Target: NOG1 N-terminal helical domain-containing protein, from an Altiarchaeales archaeon.

Target sequence (possibly one domain of the protein): MDSKEDAVLARSRDKLKRDVETSVLKSADDILNIAEVAIGDPQRYRAFRSKVLRSANDAVREIKKTIDMNYQVLFVPTNEDIIQVRRPSISDRQV

Starting nanobody, numbered sequentially along the chain: DVQLQASGGGSVQAGGSLRLSCVASQNILRFVLMGWYRQVPGSQRERVALIAYNVLDYAGSVEGRFTISRDNAKNSIYLQMNNLKPEDSAVYYCRAEGRGVYWGQGTQVTVSS

This is the structural model for those sequences.
Amino acid sequence: MDSKEDAVLARSRDKLKRDVETSVLKSADDILNIAEVAIGDPQRYRAFRSKVLRSANDAVREIKKTIDMNYQVLFVPTNEDIIQVRRPSISDRQV
Amino acid sequence: DVQLQASGGGSVQAGGSLRLSCVASQNILRFVLMGWYRQVPGSQRERVALIAYNVLDYAGSVEGRFTISRDNAKNSIYLQMNNLKPEDSAVYYCRAEGRGVYWGQGTQVTVSS
Repeated sequence: MDSKEDAVLARSRDKLKRDVETSVLKSADDILNIAEVAIGDPQRYRAFRSKVLRSANDAVREIKKTIDMNYQVLFVPTNEDIIQVRRPSISDRQV
Repeated sequence: DVQLQASGGGSVQAGGSLRLSCVASQNILRFVLMGWYRQVPGSQRERVALIAYNVLDYAGSVEGRFTISRDNAKNSIYLQMNNLKPEDSAVYYCRAEGRGVYWGQGTQVTVSS
């Protein structure tokens, strides 16, 4: 295990997390620009905006957590996906 | 199994350029980190350039002269080597890291003064 390789991997994880945050918040901003025109009522818009931003921030937090916990899975295509499909056990189904 | 095939080495005059290629037998998205290393006889392999996601890293002796890149569609990484110097002469190896560490066979680079 080379400490430089580990450092580059850590930098790549942190950059991915920043890029995801930027992407999610940009999308939320685009949604809010559309909604400001569509809703019209300033008080209804402000309530909607608060919920959208809260949801976006919650999503960023959860995605960053997933990246931290499963970083190698995201960069190494394997049979181990983020969502595992449980196969029925032979002993559970037979006999 | 994973196989890495490095190519593009050769002989060149100082100041010249070469482009190395490393082709993987499997989808390179399986690897969290790839890179180029080089070795002169009697010495340990030295790290030259690394790529992981959108993060690149270079040894100080090659920064500004070498560029690592990745082409996922061709299952390949590359090393563009510009302004080559005699001290860049070595056997160059590609390396991939995923569930294990994998090395390619080397390709010789020889730079004449």

All structures and outcomes here come from computation, and none has been measured in an experiment.

## Step 1: F31R and L50V

Problem: Binder F31 in CDR1 grazes target F75, and binder L50 in CDR2 packs against target E5 and V8. How do F31R and L50V compare with the start?

Solution: The pair is disfavored by the calculation, and the start remains the working design. No reliable pose emerges. Valine may be too short to reach the target helix, though either swap could be responsible.

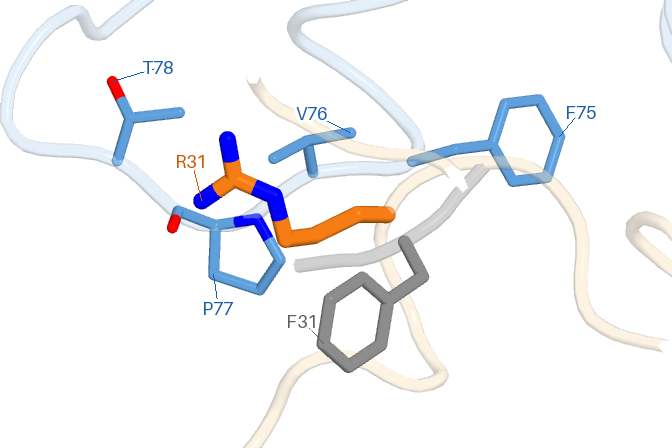
F31R, laid onto the earlier pose near target F75, V76, P77 and T78, with the old side chain gray, the new one orange and target residues blue. Throughout, dashed lines are the polar contacts of just the one model drawn; the text follows the consensus of the predictions, so the two can differ.

## Step 2: L29S and R30F

Problem: In CDR1, L29 has no stable contact and R30 only skims target residues F75 to T78. What do L29S and R30F do?

Solution: Predicted binding is essentially unchanged, so neither is kept. F30 rests on target P77 and S29 brushes target F75, contacts that are probably too peripheral to matter.

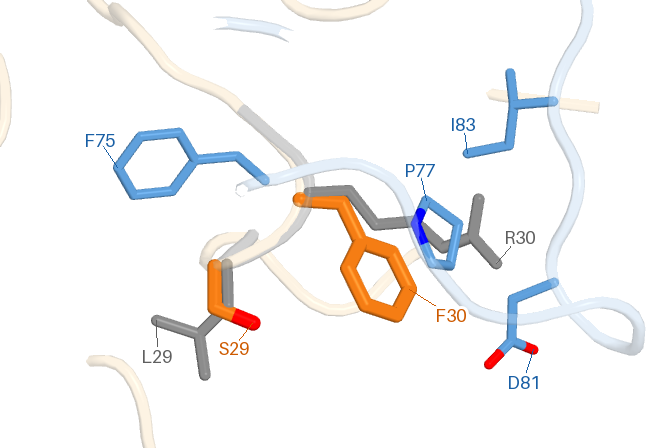
R30F and L29S near target F75, P77, D81 and I83, with the old binder laid onto the new pose.

## Step 3: N54D and D57A

Problem: In CDR2, N54 lies against target K15, while D57 forms salt bridges with target K4 and R11 and packs on K4 and V8. What follows from N54D with D57A?

Solution: This is a predicted loss, with no trustworthy pose. Alanine cannot form salt bridges, and an acid at binder position 54 apparently does not compensate.

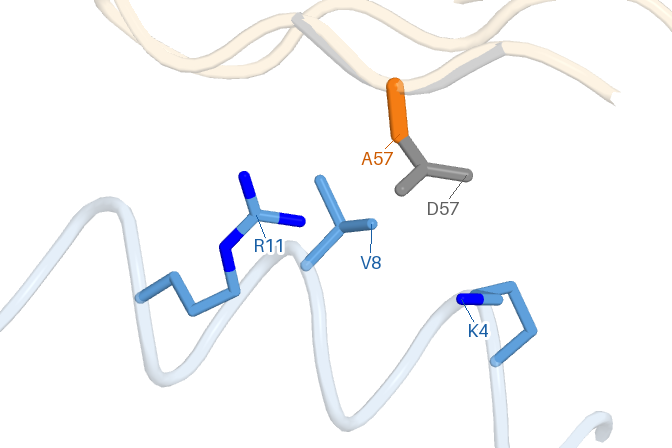
D57A, laid onto the earlier pose, with target K4, V8 and R11.

## Step 4: L33V and Y53R

Problem: Binder L33 in CDR1 sits against target E5, V8 and L9. Binder Y53 in CDR2 covers target K15 and L16 and hydrogen-bonds to D19. How do L33V and Y53R fare?

Solution: The variant is predicted to bind far more weakly and cannot be placed with confidence. Valine shortens a hydrophobic contact, and arginine brings positive charge toward target K15. Both could contribute.

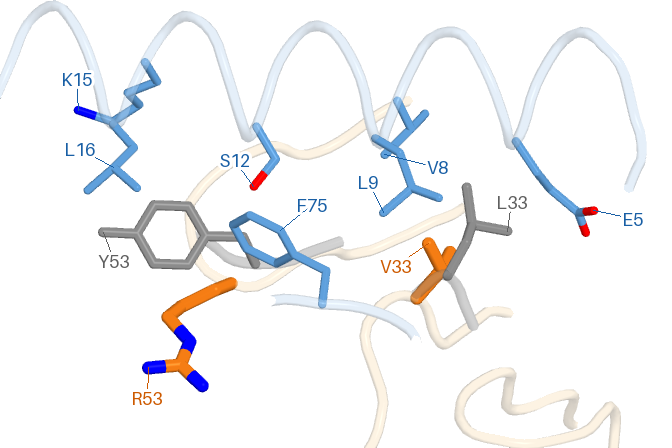
Y53R and L33V with target E5, V8, L9, S12, K15, L16 and F75.

## Step 5: E97R and G98R

Problem: In CDR3, E97 lightly touches target E5 and L9, and G98 makes no lasting contact. What happens with E97R and G98R?

Solution: The calculation favors the pair, and it becomes the working design. R97 forms salt bridges with target E5 and D6 and packs on L9, while R98 grazes target L74. As the pose shifts, binder R95 also pairs with target E5, and binder V32 meets target L74. Replacing an acid with a base beside an acidic patch is the likely benefit, although neither swap is tested alone.

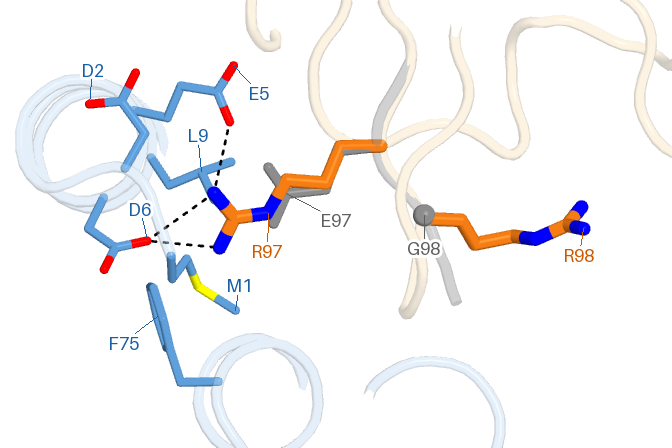
E97R and G98R with target M1, D2, E5, D6, L9 and F75, the old binder laid onto the new pose.

## Step 6: L33T, D57T and Y102W

Problem: Binder L33 contacts target E5, V8 and L9, binder D57 pairs with target K4 and R11, and Y102 in CDR3 has no regular partner. What comes of L33T, D57T and Y102W?

Solution: A large predicted loss results, without a dependable pose. The threonines remove hydrophobic bulk at one site and charge at another, which plausibly outweighs any effect of W102.

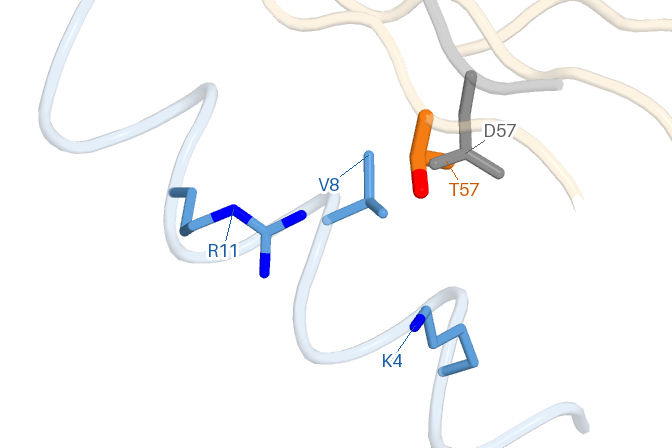
D57T with target K4, V8 and R11.

## Step 7: R97N and R99Y

Problem: Binder R97 bridges to target E5 and D6, and binder R99 leans on target V73. How does the design respond to R97N and R99Y?

Solution: It is predicted to bind more weakly. N97 only brushes target M1, and Y99 packs on target L74. In the shifted pose, binder L33 and R95 lose packing on target V8 and E5, respectively. The missing salt bridges at position 97 are the likeliest cause.

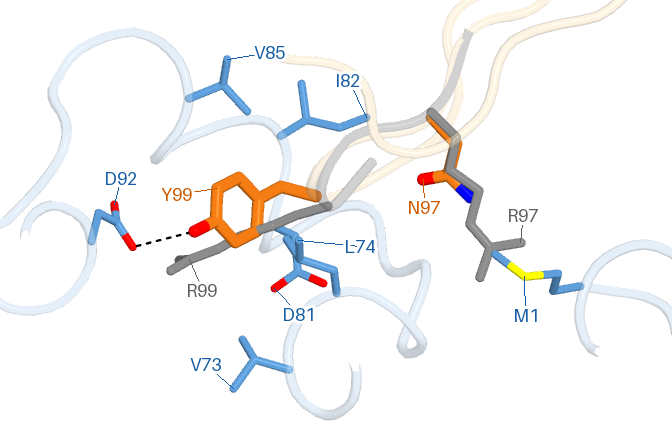
R99Y and R97N with target M1, V73, L74, D81, I82, V85 and D92, the old binder laid onto the new pose.

## Step 8: L33R, Y53S and Y102F

Problem: Binder L33 lies on target E5, V8 and L9, binder Y53 spans target K15, L16 and D19, and binder Y102 has no steady contact. What is the effect of L33R, Y53S and Y102F?

Solution: The calculation strongly disfavors them and gives no credible pose. Arginine would put a charge against hydrophobic target V8 and L9, and serine probably lacks the reach of tyrosine.

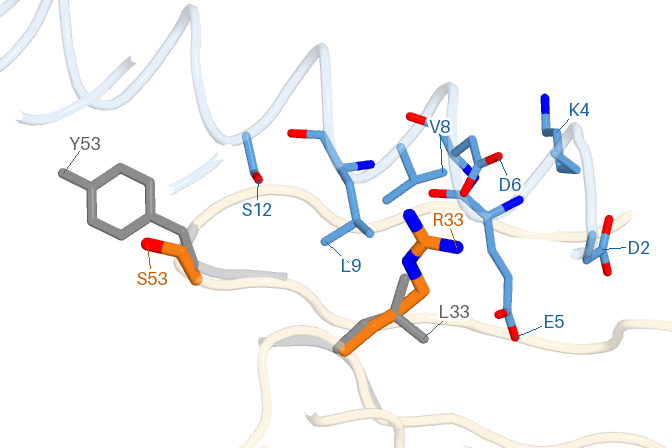
L33R and Y53S, laid onto the earlier pose, with target D2, K4, E5, D6, V8, L9 and S12.

## Step 9: N54D, V55T and D57E

Problem: In CDR2, N54 skims target K15 and D19, V55 packs on target R11, S12 and K15, and D57 pairs with target K4 and R11. Where do N54D, V55T and D57E lead?

Solution: They bring a predicted loss. The pose moves, E57 keeps both salt bridges, and T55 contacts target V8, R11 and S12. D54 gains a salt bridge to target K15 but sits near target D19, where repulsion may offset it.

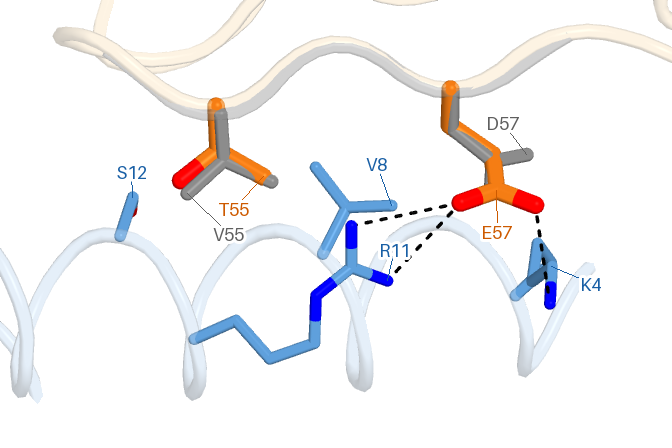
V55T and D57E with target K4, V8, R11 and S12, the old binder laid onto the new pose.

## Step 10: L50G and R95F

Problem: Binder L50 packs against target E5 and V8, and R95 in CDR3 forms a salt bridge with the same E5. What do L50G and R95F change?

Solution: Predicted binding is much weaker. G50 loses hold of the target, and F95 touches target E5 without pairing with its charge. The binder shifts, costing L33 its packing on target V8 and L9 and D57 its bridge to target K4. The damage appears to spread beyond the swapped sites.

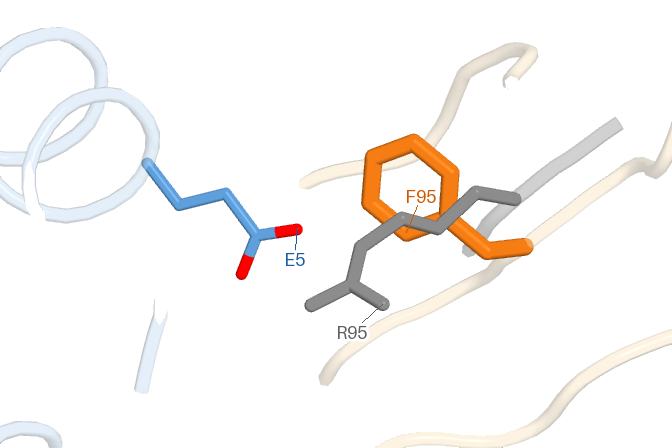
R95F with target E5.

## Step 11: Y53R and V55A

Problem: Binder Y53 packs on target K15, L16 and D19 and hydrogen-bonds to D19, while binder V55 meets target R11, S12 and K15. How do Y53R and V55A compare?

Solution: The predicted loss is large. R53 finds no stable partner, even in target D19, and A55 retains only target S12. The altered pose adds contacts to target K4 and S12, but these seemingly cannot replace the lost packing.

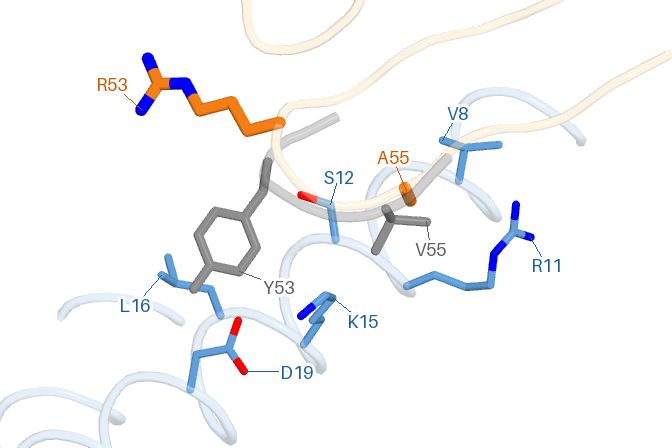
V55A and Y53R with target V8, R11, S12, K15, L16 and D19.

## Step 12: L33F, R99L and Y102F

Problem: Binder L33 touches target E5, V8 and L9, binder R99 rests on target V73, and binder Y102 has no consistent contact. What about L33F, R99L and Y102F?

Solution: This set is disfavored by the calculation. L99 keeps target V73 and F102 stays unengaged, but F33 loses target V8. The pose shifts, bringing binder V32 onto target Y71. A rigid ring may suit position 33 less well than leucine.

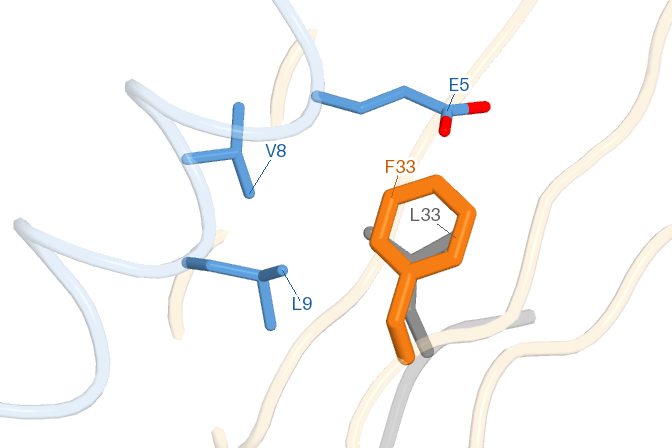
L33F with target E5, V8 and L9.

## Step 13: V32I and R99N

Problem: In CDR1, V32 packs on target L9 and L74, while binder R99 contacts target V73. What results from V32I and R99N?

Solution: The calculation sees little difference, and the working design stands. In a shifted pose, I32 adds target Y71, while N99 gives up target V73 and just grazes L74. The effects may cancel, or both may be small.

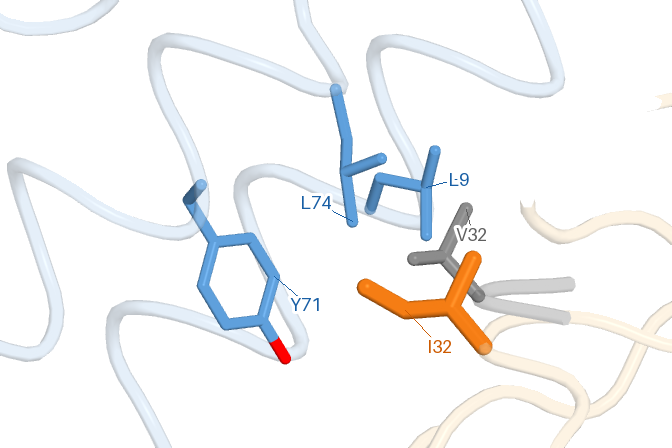
V32I with target L9, Y71 and L74.

## Step 14: R30I, V32I and L56I

Problem: Binder R30 now has no steady contact, binder V32 packs on target L9 and L74, and L56 in CDR2 makes a backbone hydrogen bond to target R11. How do R30I, V32I and L56I fare?

Solution: The variant is predicted to bind more tightly and becomes the working design. Its new contacts at these sites do not explain why: I30 has none, I32 brushes target L74, and I56 brushes target R11. The benefit may come from the shifted pose, which sets binder F31 against target N70 and Y71 and binder L50 against target K4.

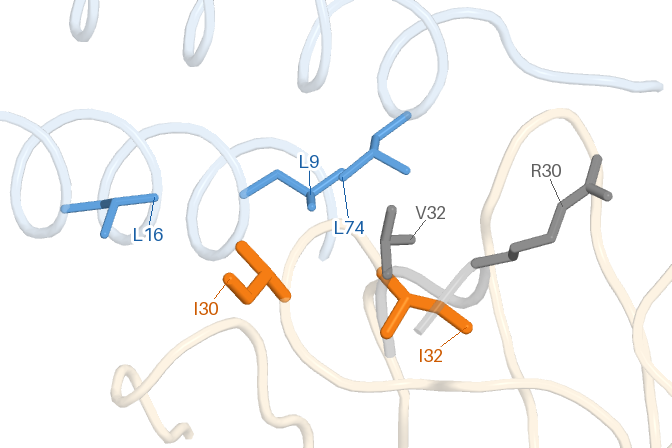
V32I and R30I with target L9, L16 and L74.

## Step 15: F31L, D57E and V101S

Problem: Binder F31 lies on target N70 and Y71, binder D57 pairs with target K4, and V101 in CDR3 skims target T78 and E80. What do F31L, D57E and V101S bring?

Solution: The result is a predicted loss. As the pose changes, E57 bridges to both target K4 and R11, but L31 and S101 lose contact. The aromatic packing of F31 may be worth more than the added salt bridge.

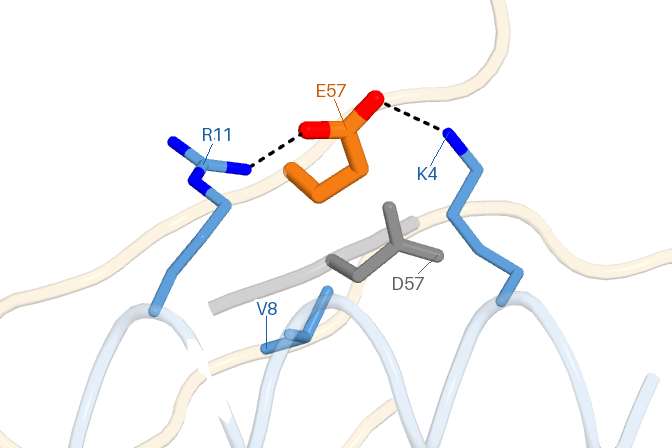
D57E with target K4, V8 and R11.

## Step 16: L33F, Y53I and V101A

Problem: Binder L33 contacts target E5, V8 and L9, binder Y53 covers target K15, L16 and D19, and binder V101 grazes target T78 and E80. What follows from L33F, Y53I and V101A?

Solution: The calculation heavily disfavors the trio. F33 keeps leucine's partners and A101 remains marginal, but I53 only brushes target S12 and Y71. In the new pose, binder N54 hydrogen-bonds to target S12, while binder F31 leaves target N70 and Y71. Losing the tyrosine's ring and hydroxyl is probably a major cost.

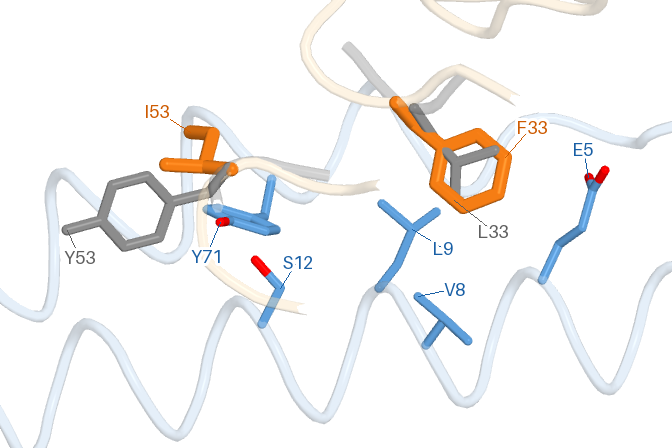
L33F and Y53I with target E5, V8, L9, S12 and Y71, the old binder laid onto the new pose.

## Step 17: I30T, L50E and R95D

Problem: Binder I30 has no regular partner, binder L50 packs on target K4, E5 and V8, and binder R95 bridges to target E5 and E80. What happens with I30T, L50E and R95D?

Solution: The variant is predicted to bind much more weakly, and its pose is uncertain. Both new acids would face target E5, making repulsion a likely reason.

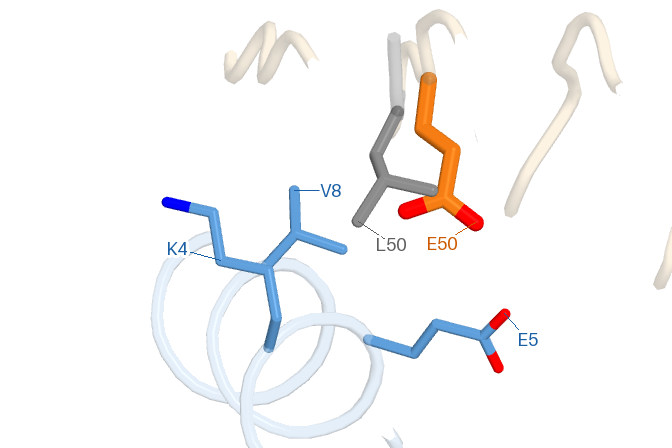
L50E with target K4, E5 and V8.

## Step 18: L33F, D57L and G100A

Problem: Binder L33 sits on target E5, V8 and L9, binder D57 pairs with target K4, and G100 in CDR3 has no stable contact. How do L33F, D57L and G100A perform?

Solution: A large loss is predicted. F33 trades target V8 for L74, L57 packs on target K4 and V8 without a salt bridge, and A100 grazes target E80. The shift also pulls binder F31 off target N70 and Y71. New hydrophobic contacts from binder I32 and V55 apparently fail to compensate.

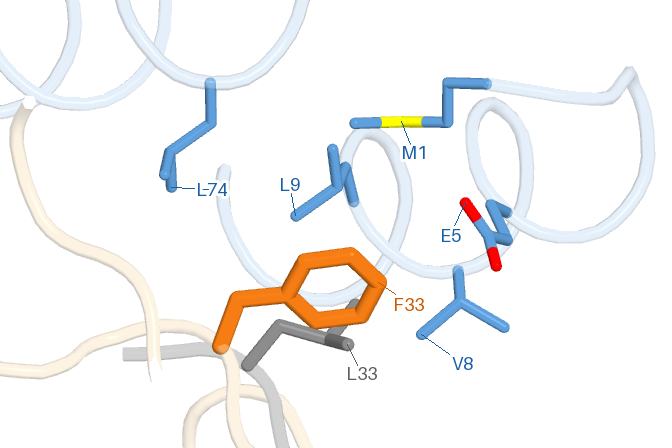
L33F with target M1, E5, V8, L9 and L74.

## Step 19: L33H and L50N

Problem: Binder L33 and L50 share target E5 and V8, with L33 also reaching target L9 and L50 reaching target K4. What is the effect of L33H and L50N?

Solution: The pair is strongly disfavored by the calculation. H33 loses target V8, and N50 hardly reaches it. The pose shifts toward new contacts with target L74, but binder Y37 loses its hydrogen bond to target E5 and binder F31 loses its packing. Polar side chains seem poorly suited to covering target V8.

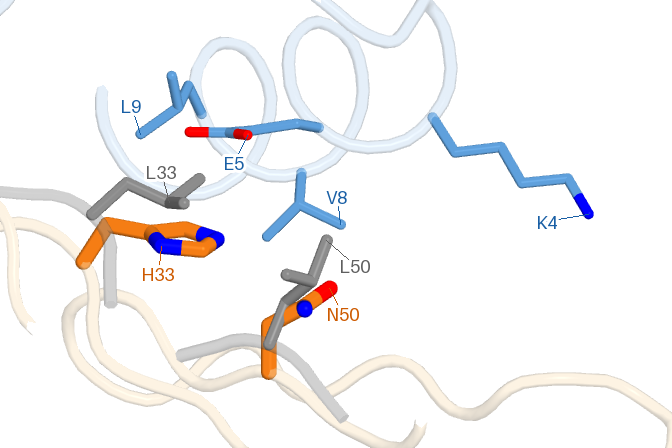
L33H and L50N with target K4, E5, V8 and L9.

## What the predictions favor

The best design comes from step 14 and carries R30I, V32I, L56I, E97R and G98R. It is predicted to bind far more tightly than the start, with moderate confidence in the modelled interface.

Final sequence: DVQLQASGGGSVQAGGSLRLSCVASQNILIFILMGWYRQVPGSQRERVALIAYNVIDYAGSVEGRFTISRDNAKNSIYLQMNNLKPEDSAVYYCRARRRGVYWGQGTQVTVSS

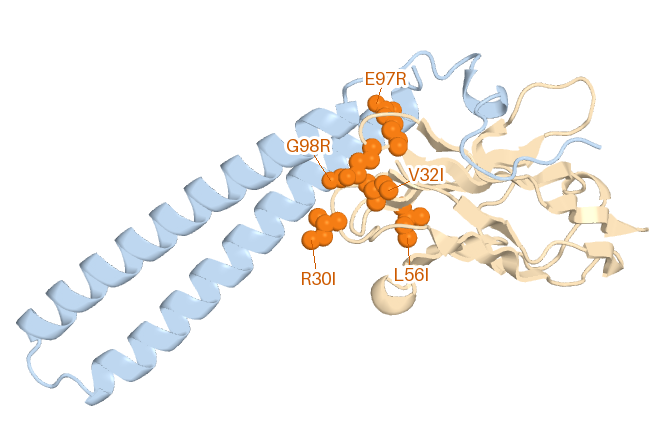
The whole final complex, with the target pale blue, the binder pale orange and side chains that differ from the start as orange spheres.

Because swaps always come in groups, each position's preference is an inference. The predictions favor leucine at binder positions 33 and 50, covering target V8 and its helical neighbors. Every variant with a smaller, aromatic, polar or charged replacement there is disfavored.

Farther along that helix, they favor binder Y53, whose ring packs on target K15 and L16 and whose hydroxyl can reach D19, with binder V55 against target R11 and S12. Binder F31 adds aromatic packing on target N70 and Y71.

Charge is best matched locally. The calculation favors binder R95 and R97 facing acidic target E5, D6 and E80, and binder D57 facing target K4, where even glutamate appears only in disfavored variants. It argues against acids near target E5 or D19, and against giving up the central packing or salt bridges for extra contacts at the rim.